The target was a HicA family toxin from a type II toxin-antitoxin system of Methanospirillum. Its site comprised a largely helical, partly acidic surface toward the C-terminus, together with the start of the chain.

Target sequence: MPSRKFVALLTKGNARLIRQRGTSHAIFERISGGIKYHAPVVMAKDELSSHYMLIVLRQLGFTDDEIEDLLG

Starting nanobody (VHH): QVQLVESGGGLVQAGGTLKLSCAASGSISSILLLAWYRQAPGKQRELVASILRGGYIDYADSVKGRFTISKDNAENTLYLRMNSLKPEDTAVYYCKALESRRRRLYDYWGQGTQVTVSS

In silico complex, binder last:
């Protein structure tokens, strides 16, 4: 999945970019259940792996139900 | 819970073709993620290819253009067609399913099938 499509999914899940790190990575923040979660996200890649996407979603505090809603 | 059984592995010469199958004990049409992983001796298990339920497919860079992942929902079977095989493709290949049950995601793994590519 292209980085731009994955970022759109993150935004749909209420994650937001809070810091750009050069041209290739950004830090996203998600607030859920009163907890702040952070993950670095690759921003300019043609194809992100399913493995990478799951790691990022879990690091941002997405529950299993939310992950299925976003990726299904 | 789903059970997964791989088949189709074996010994093949470099440049050859194999087709792996992963038979599931139940319906695969609703499974969130179906994937092939592989593990060579002394190495970590790595993703080879995956399909999301929505139809999105990704491949490891090392296999792009040579391997094709597909599934048959009617037969409840995941496939990996491997063309232009290289000795570096030698590994145990595992089928994986990420299945939603009771609002939780569970990983299920097959036992693996050996692929050996001789030079």
């Amino acid at each position: 999945m292209p980085s731009r499509k994955f970022v759109a999914l993150l935004t749909k899940g209420n994650a937001r970019l809070i810091r750009q790190r050069g041209t290739s990575h950004a830090i996203f923040e998600r607030i859920s259940g009163g907890i702040k979660y952070h993950a670095p996200v690759v921003m300019a890649k043609d194809e992100l792996s399913s493995h990478y996407m799951l790691i990022v979603l879990r690091q941002l505090g997405f529950t299993d139900d939310e992950i299925e809603d976003l990726l299904g | 819970q789903v059970q997964l059984v791989e088949s189709g592995g074996g010994l093949v010469q470099a440049g050859g073709t194999l087709k792996l199958s992963c038979a599931a004990s139940g319906s695969i049409s609703s499974i969130l993620l179906l994937a092939w992983y592989r593990q060579a001796p002394g190495k970590q298990r790595e993703l080879v290819a995956s399909i999301l339920r929505g139809g999105y497919i990704d491949y490891a860079d090392s296999v792009k253009g040579r391997f094709t992942i597909s599934k048959d929902n009617a037969e409840n079977t995941l496939y990996l067609r491997m063309n232009s095989l290289k000795p570096e493709d030698t590994a145990v290949y595992y089928c994986k399913a990420l299945e939603s049950r009771r609002r939780r995601l569970y990983d299920y793994w097959g036992q693996g099938t050996q692929v050996t590519v001789s030079s």

All structures and binding outcomes were computed, not measured. Numbering runs sequentially along each chain, without an antibody scheme. Each candidate was made from the reference, the best design so far, and its mutations were carried forward only if it became the new reference.

The binder carrying L105E in CDR3 was predicted to fall far short of the starting design. Leucine had packed against target D64 and I67, with a backbone hydrogen bond to D64. Glutamate instead formed a salt bridge with target R58, and the pose shifted, taking binder L32 off target E68 and L71. A negative charge probably sat poorly beside D64.

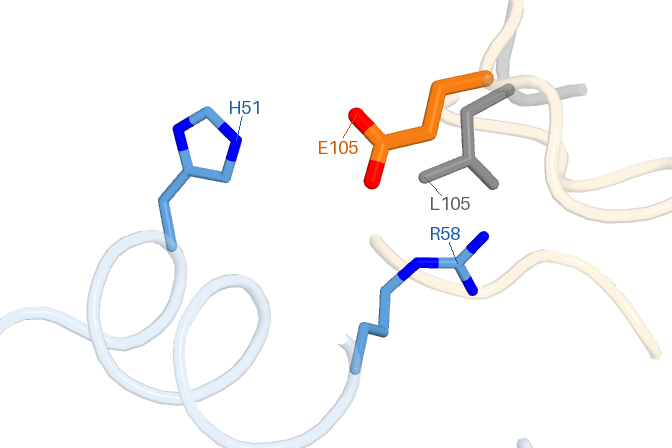
L105E near target H51 and R58, with the old binder overlaid on the new pose (old side chain gray, new orange, target blue). Here and below, any dashes link polar atoms that lie close in one sampled model; the text counts only contacts that most of the models share.

The G54A variant in CDR2 was predicted to bind more strongly, and it became the reference. Glycine had only grazed target G72, while alanine lightly brushed both L71 and G72. Such faint contacts hardly explained the gain, although the methyl group may have filled a little space or steadied the loop.

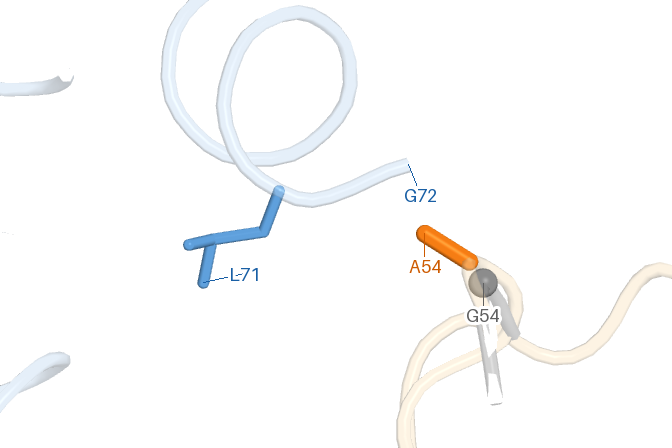
G54A beside target L71 and G72.

In CDR3, S100L was predicted to reduce affinity sharply. Serine had hydrogen-bonded to target E68, whereas the variant could not be placed reliably. Leucine lacks the hydroxyl and may have been too bulky and nonpolar for this acidic patch.

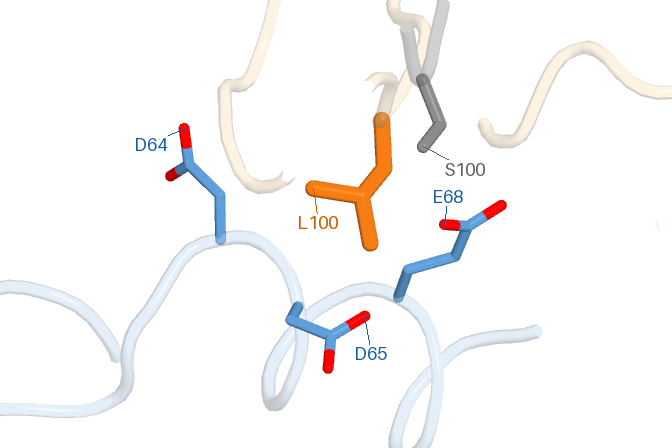
S100L overlaid on the earlier pose, with target D64, D65 and E68.

With L32I in CDR1 and D58N in CDR2, the predicted interface was far worse than the reference's. Binder I32 kept leucine's packing against target E68 but lost L71. Binder N58 still lay against target E47 and S49, without aspartate's hydrogen bond to the target S50 backbone. This candidate could not separate the two losses.

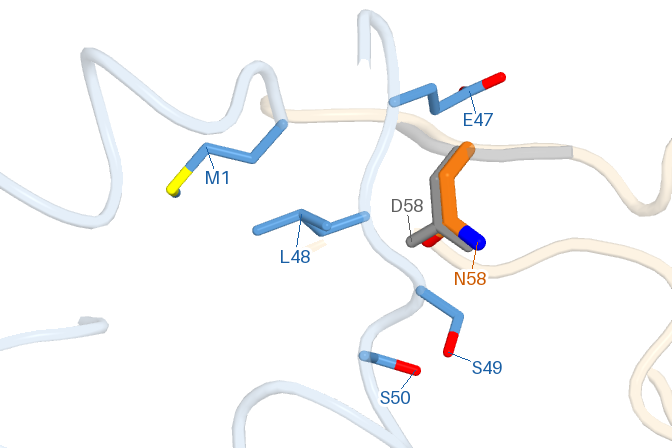
D58N among target M1, E47, L48, S49 and S50.

The binder carrying L32Q and R103K was computed to underperform the reference by a wide margin. In a shifted pose, glutamine left target E68 and L71 for L54 and a hydrogen bond with D64. In CDR3, lysine gave up arginine's packing on target D65 and merely grazed R58. Binder S50 and S100 also lost their hydrogen bonds, so the new contacts apparently did not compensate.

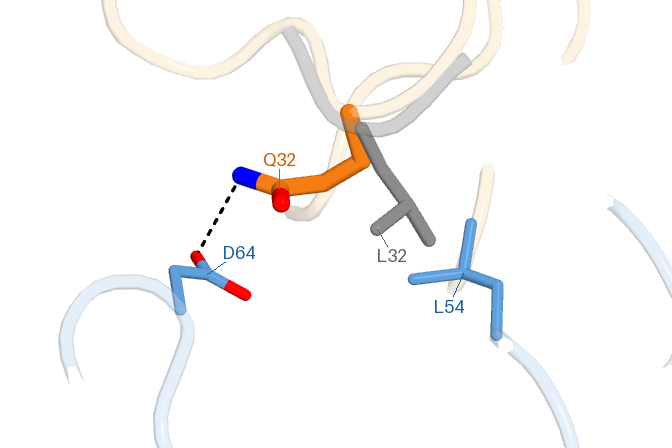
L32Q near target L54 and D64, with the old binder overlaid on the new pose.

The variant with L98F and L105F was expected to bind far less strongly. Binder L98 had rested on target L54, and binder L105 on target D64 and I67. No dependable pose emerged. Phenylalanine is also hydrophobic, but one or both rings may have been too large for these CDR3 positions.

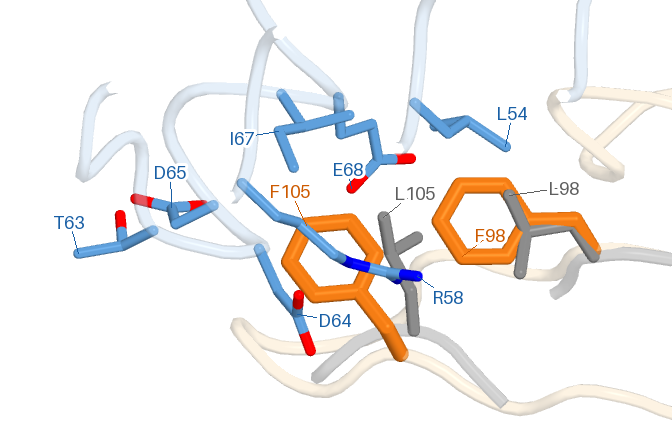
L98F and L105F overlaid on the earlier pose, near target L54, R58, D64 and I67.

In CDR1, L33T was modelled as an affinity-reducing change. Leucine had packed against target S50, which the shorter threonine scarcely reached. A salt bridge appeared between binder framework K64 and target E47, but seemingly did not offset the lost packing.

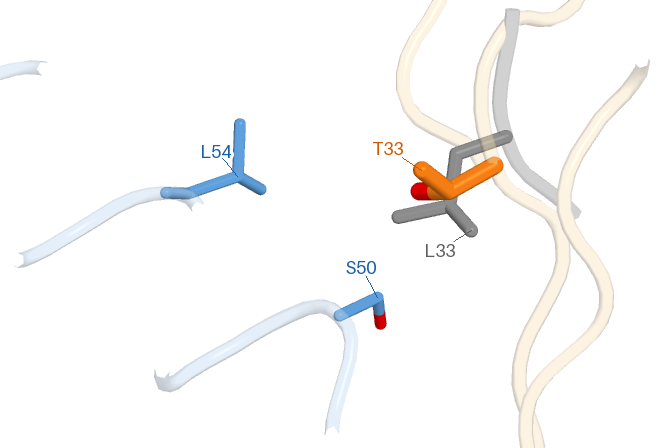
L33T beside target S50 and L54.

For R53H with L98F, the computed interface was far poorer than the reference's. Binder R53 in CDR2 had formed a salt bridge with target E68, which a shorter, mostly neutral histidine would struggle to keep. Phenylalanine again replaced the leucine facing target L54. With two mutations and no reliable pose, the cause remained open.

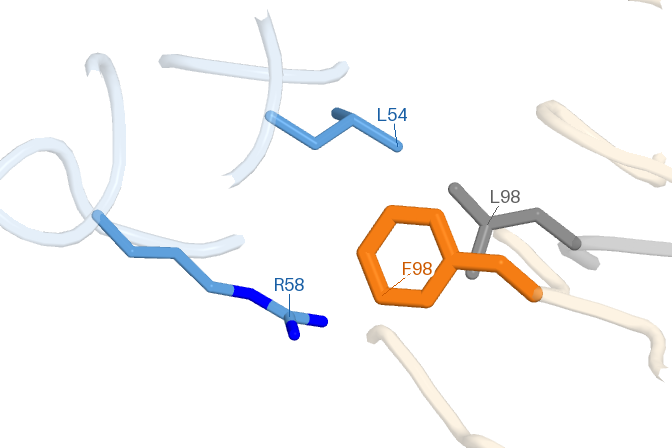
L98F beside target L54 and R58.

The binder carrying R53E was predicted to trail far behind the reference. The salt bridge to target E68 disappeared, leaving glutamate only brushing target G72, and binder D58 lost its packing on target E47. Reversing the charge probably turned attraction to E68 into repulsion.

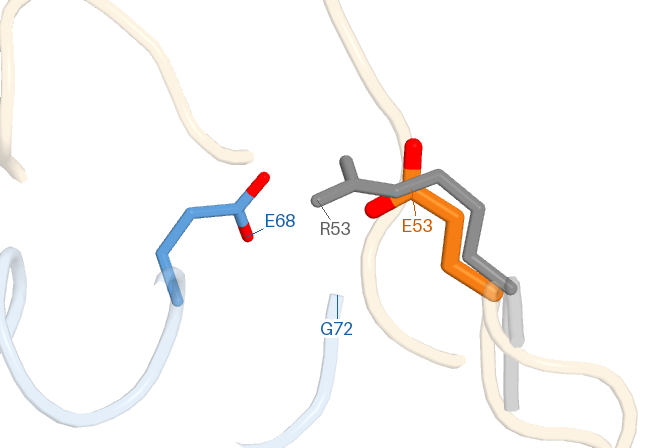
R53E near target E68 and G72.

The variant with L33G and R104I was computed to bind much more weakly, and its placement was uncertain. Glycine removed the side chain that had packed on target S50, while isoleucine removed the CDR3 charge that had paired with target D64. Either loss could have mattered.

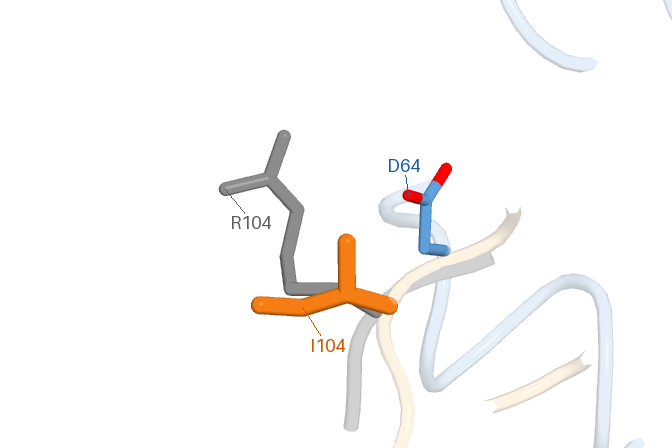
R104I beside target D64.

Together, L98Y and S100D were predicted to lower affinity greatly, and gave no trustworthy pose. Tyrosine may have crowded target L54, where leucine had fitted. Aspartate may have repelled target E68, serine's former hydrogen-bond partner. Neither effect was isolated.

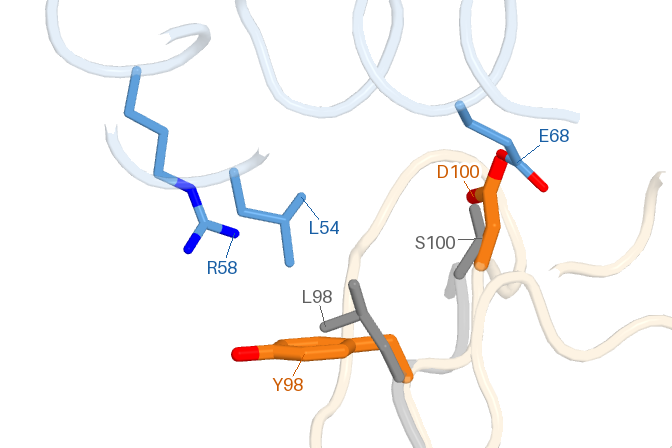
L98Y and S100D overlaid on the earlier pose, with target L54, R58 and E68.

For L32I alone, the modelled interface was far worse than the reference's. Isoleucine again held target E68 but lost L71, although binder K64 gained a salt bridge to target E47. Branching closer to the backbone probably kept it from meeting L71. This seemingly conservative mutation was thus enough for a large predicted loss without D58N.

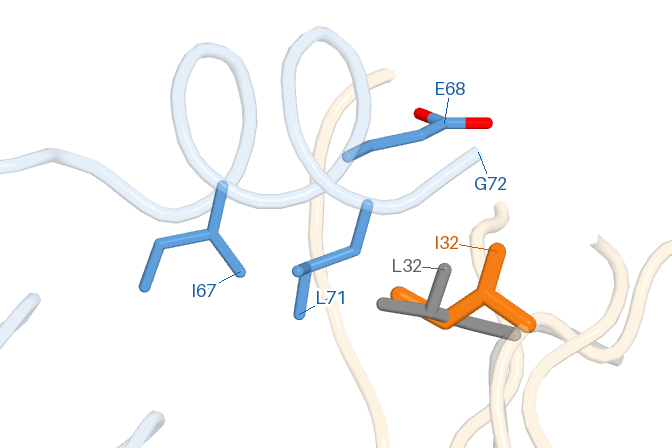
L32I near target I67, E68, L71 and G72.

The binder carrying S50F and L98I was computed to fall far below the reference. In CDR2, phenylalanine traded a hydrogen bond with target S50 for packing on target S50 and M53, while isoleucine hardly reached target L54. Binder D58 lost its hold on target E47, S49 and S50 and bonded to the M1 backbone instead. New backbone bonds from binder A60 and D61 to target E47 apparently could not make up the difference.

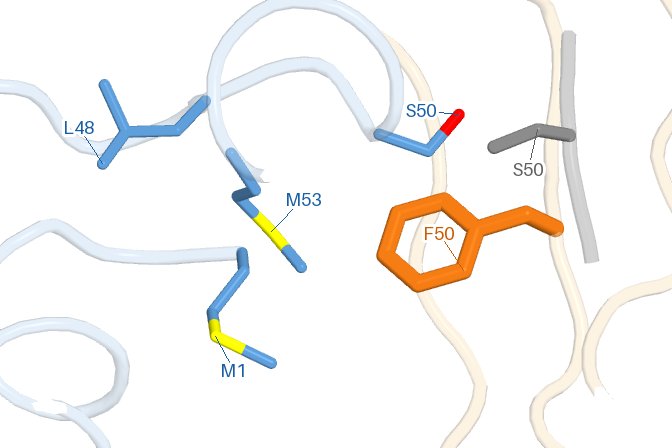
Binder S50F among target M1, L48, S50 and M53.

The D58L variant was expected to bind far less strongly. Leucine preserved the packing on target E47 and S49, but its side chain could not hydrogen-bond to the target S50 backbone. The bond between binder S50 and target S50 vanished too, suggesting that aspartate supported a small polar network that packing could not replace.

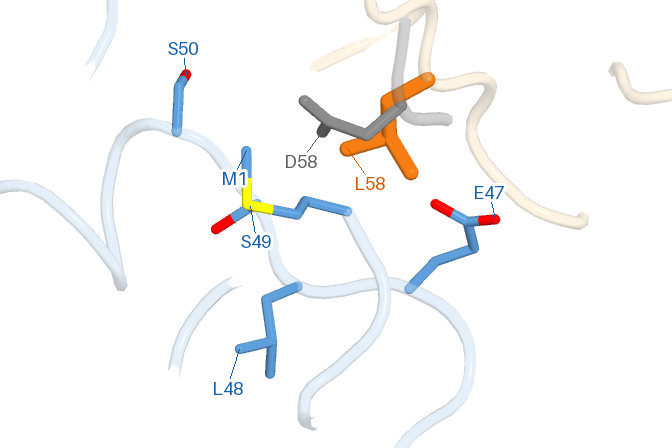
D58L among target M1, E47, L48, S49 and S50.

The pairing of Y59E and S100G was predicted to reduce affinity. In CDR2, binder Y59 had made a backbone hydrogen bond to target E47, which glutamate only grazed, perhaps because of their like charges. Glycine lost serine's bond to target E68, and binder D58 slipped off target E47. Each mutation's share was unresolved.

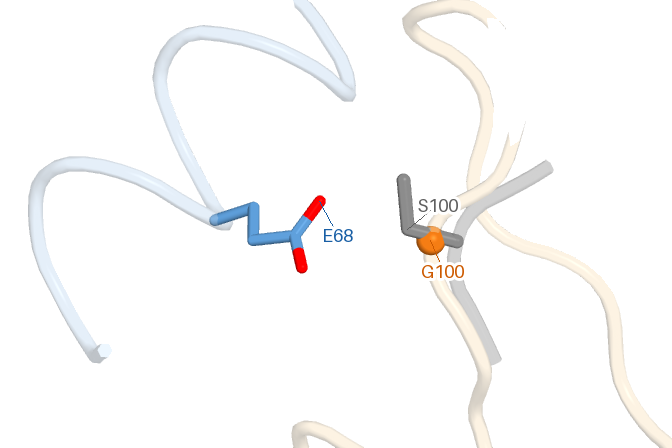
S100G beside target E68.

With R53G, the predicted interface was far worse than the reference's, and no pose could be assigned with confidence. Glycine removed the salt-bridge partner of target E68 and may have loosened CDR2. Since it added no negative charge, repulsion could not be the whole story at this position.

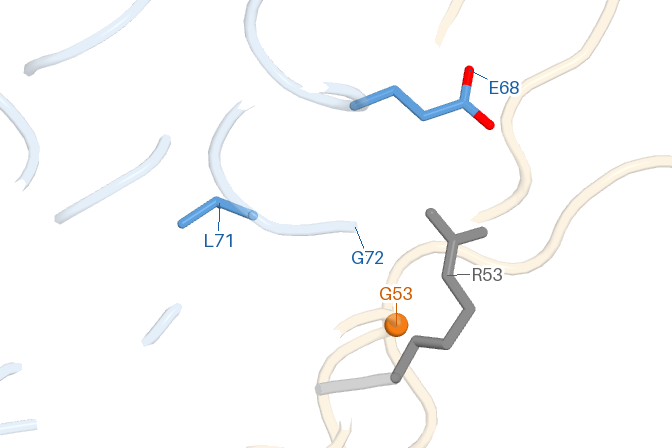
R53G near target E68, L71 and G72.

The binder carrying Y56W and I57T in CDR2 was predicted to outperform the reference, and replaced it. Tyrosine had packed on target M1 and K5, and the larger tryptophan also covered P2. Threonine only brushed target M1 and E47, much as isoleucine had brushed E47, and binder K64 gained a salt bridge to E47. Broader aromatic packing was a plausible cause, but neither mutation was tested alone.

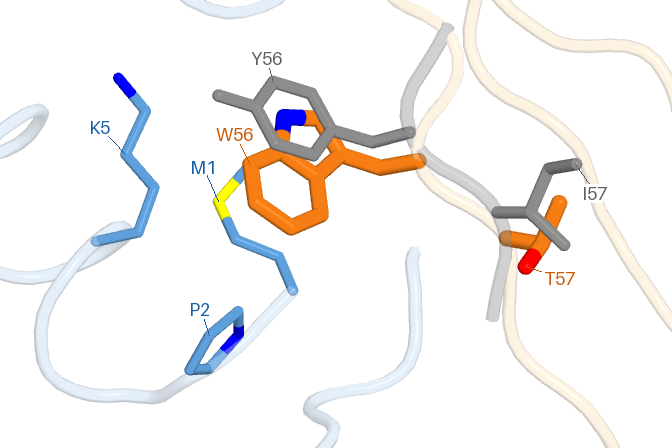
Y56W and I57T near target M1, P2 and K5.

The best design overall combined G54A, Y56W and I57T. It was predicted to bind far better than the starting nanobody, with a confidently modelled interface.

Final sequence: QVQLVESGGGLVQAGGTLKLSCAASGSISSILLLAWYRQAPGKQRELVASILRAGWTDYADSVKGRFTISKDNAENTLYLRMNSLKPEDTAVYYCKALESRRRRLYDYWGQGTQVTVSS

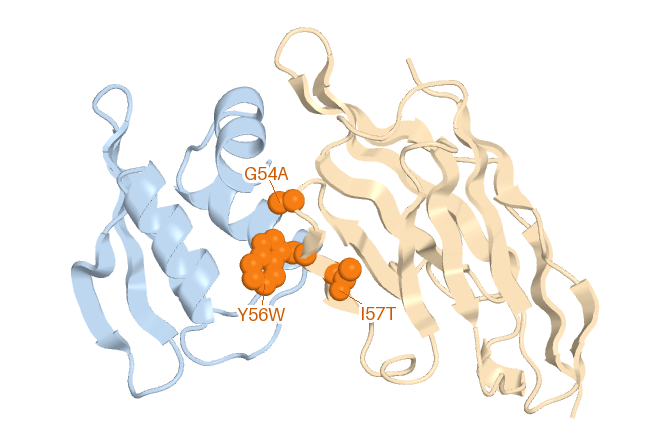
The final complex, with the target pale blue, the binder pale orange and the mutated side chains as orange spheres.

The predictions favored a binder that met the target's acidic residues with positive charges and hydrogen-bond donors. Binder R53 and S100 engaged target E68, and single mutations supported both. Binder R104 paired with target D64, binder R103 packed on target D65, and binder K64 paired with target E47, though none was tested alone. Around target S50, the models favored hydrogen bonds from binder D58 and S50.

Leucine was preferred at binder positions 32, 33, 98 and 105, against target L71, S50, L54 and I67 respectively, although position 98 was only changed alongside others. The room for predicted improvement lay in CDR2, with alanine at 54 and tryptophan at 56 accompanied by threonine at 57. The predictions argued against placing acids opposite target D64 or E68, replacing hydrogen-bonding side chains with hydrophobic ones, and reshaping the interface leucines, even to isoleucine.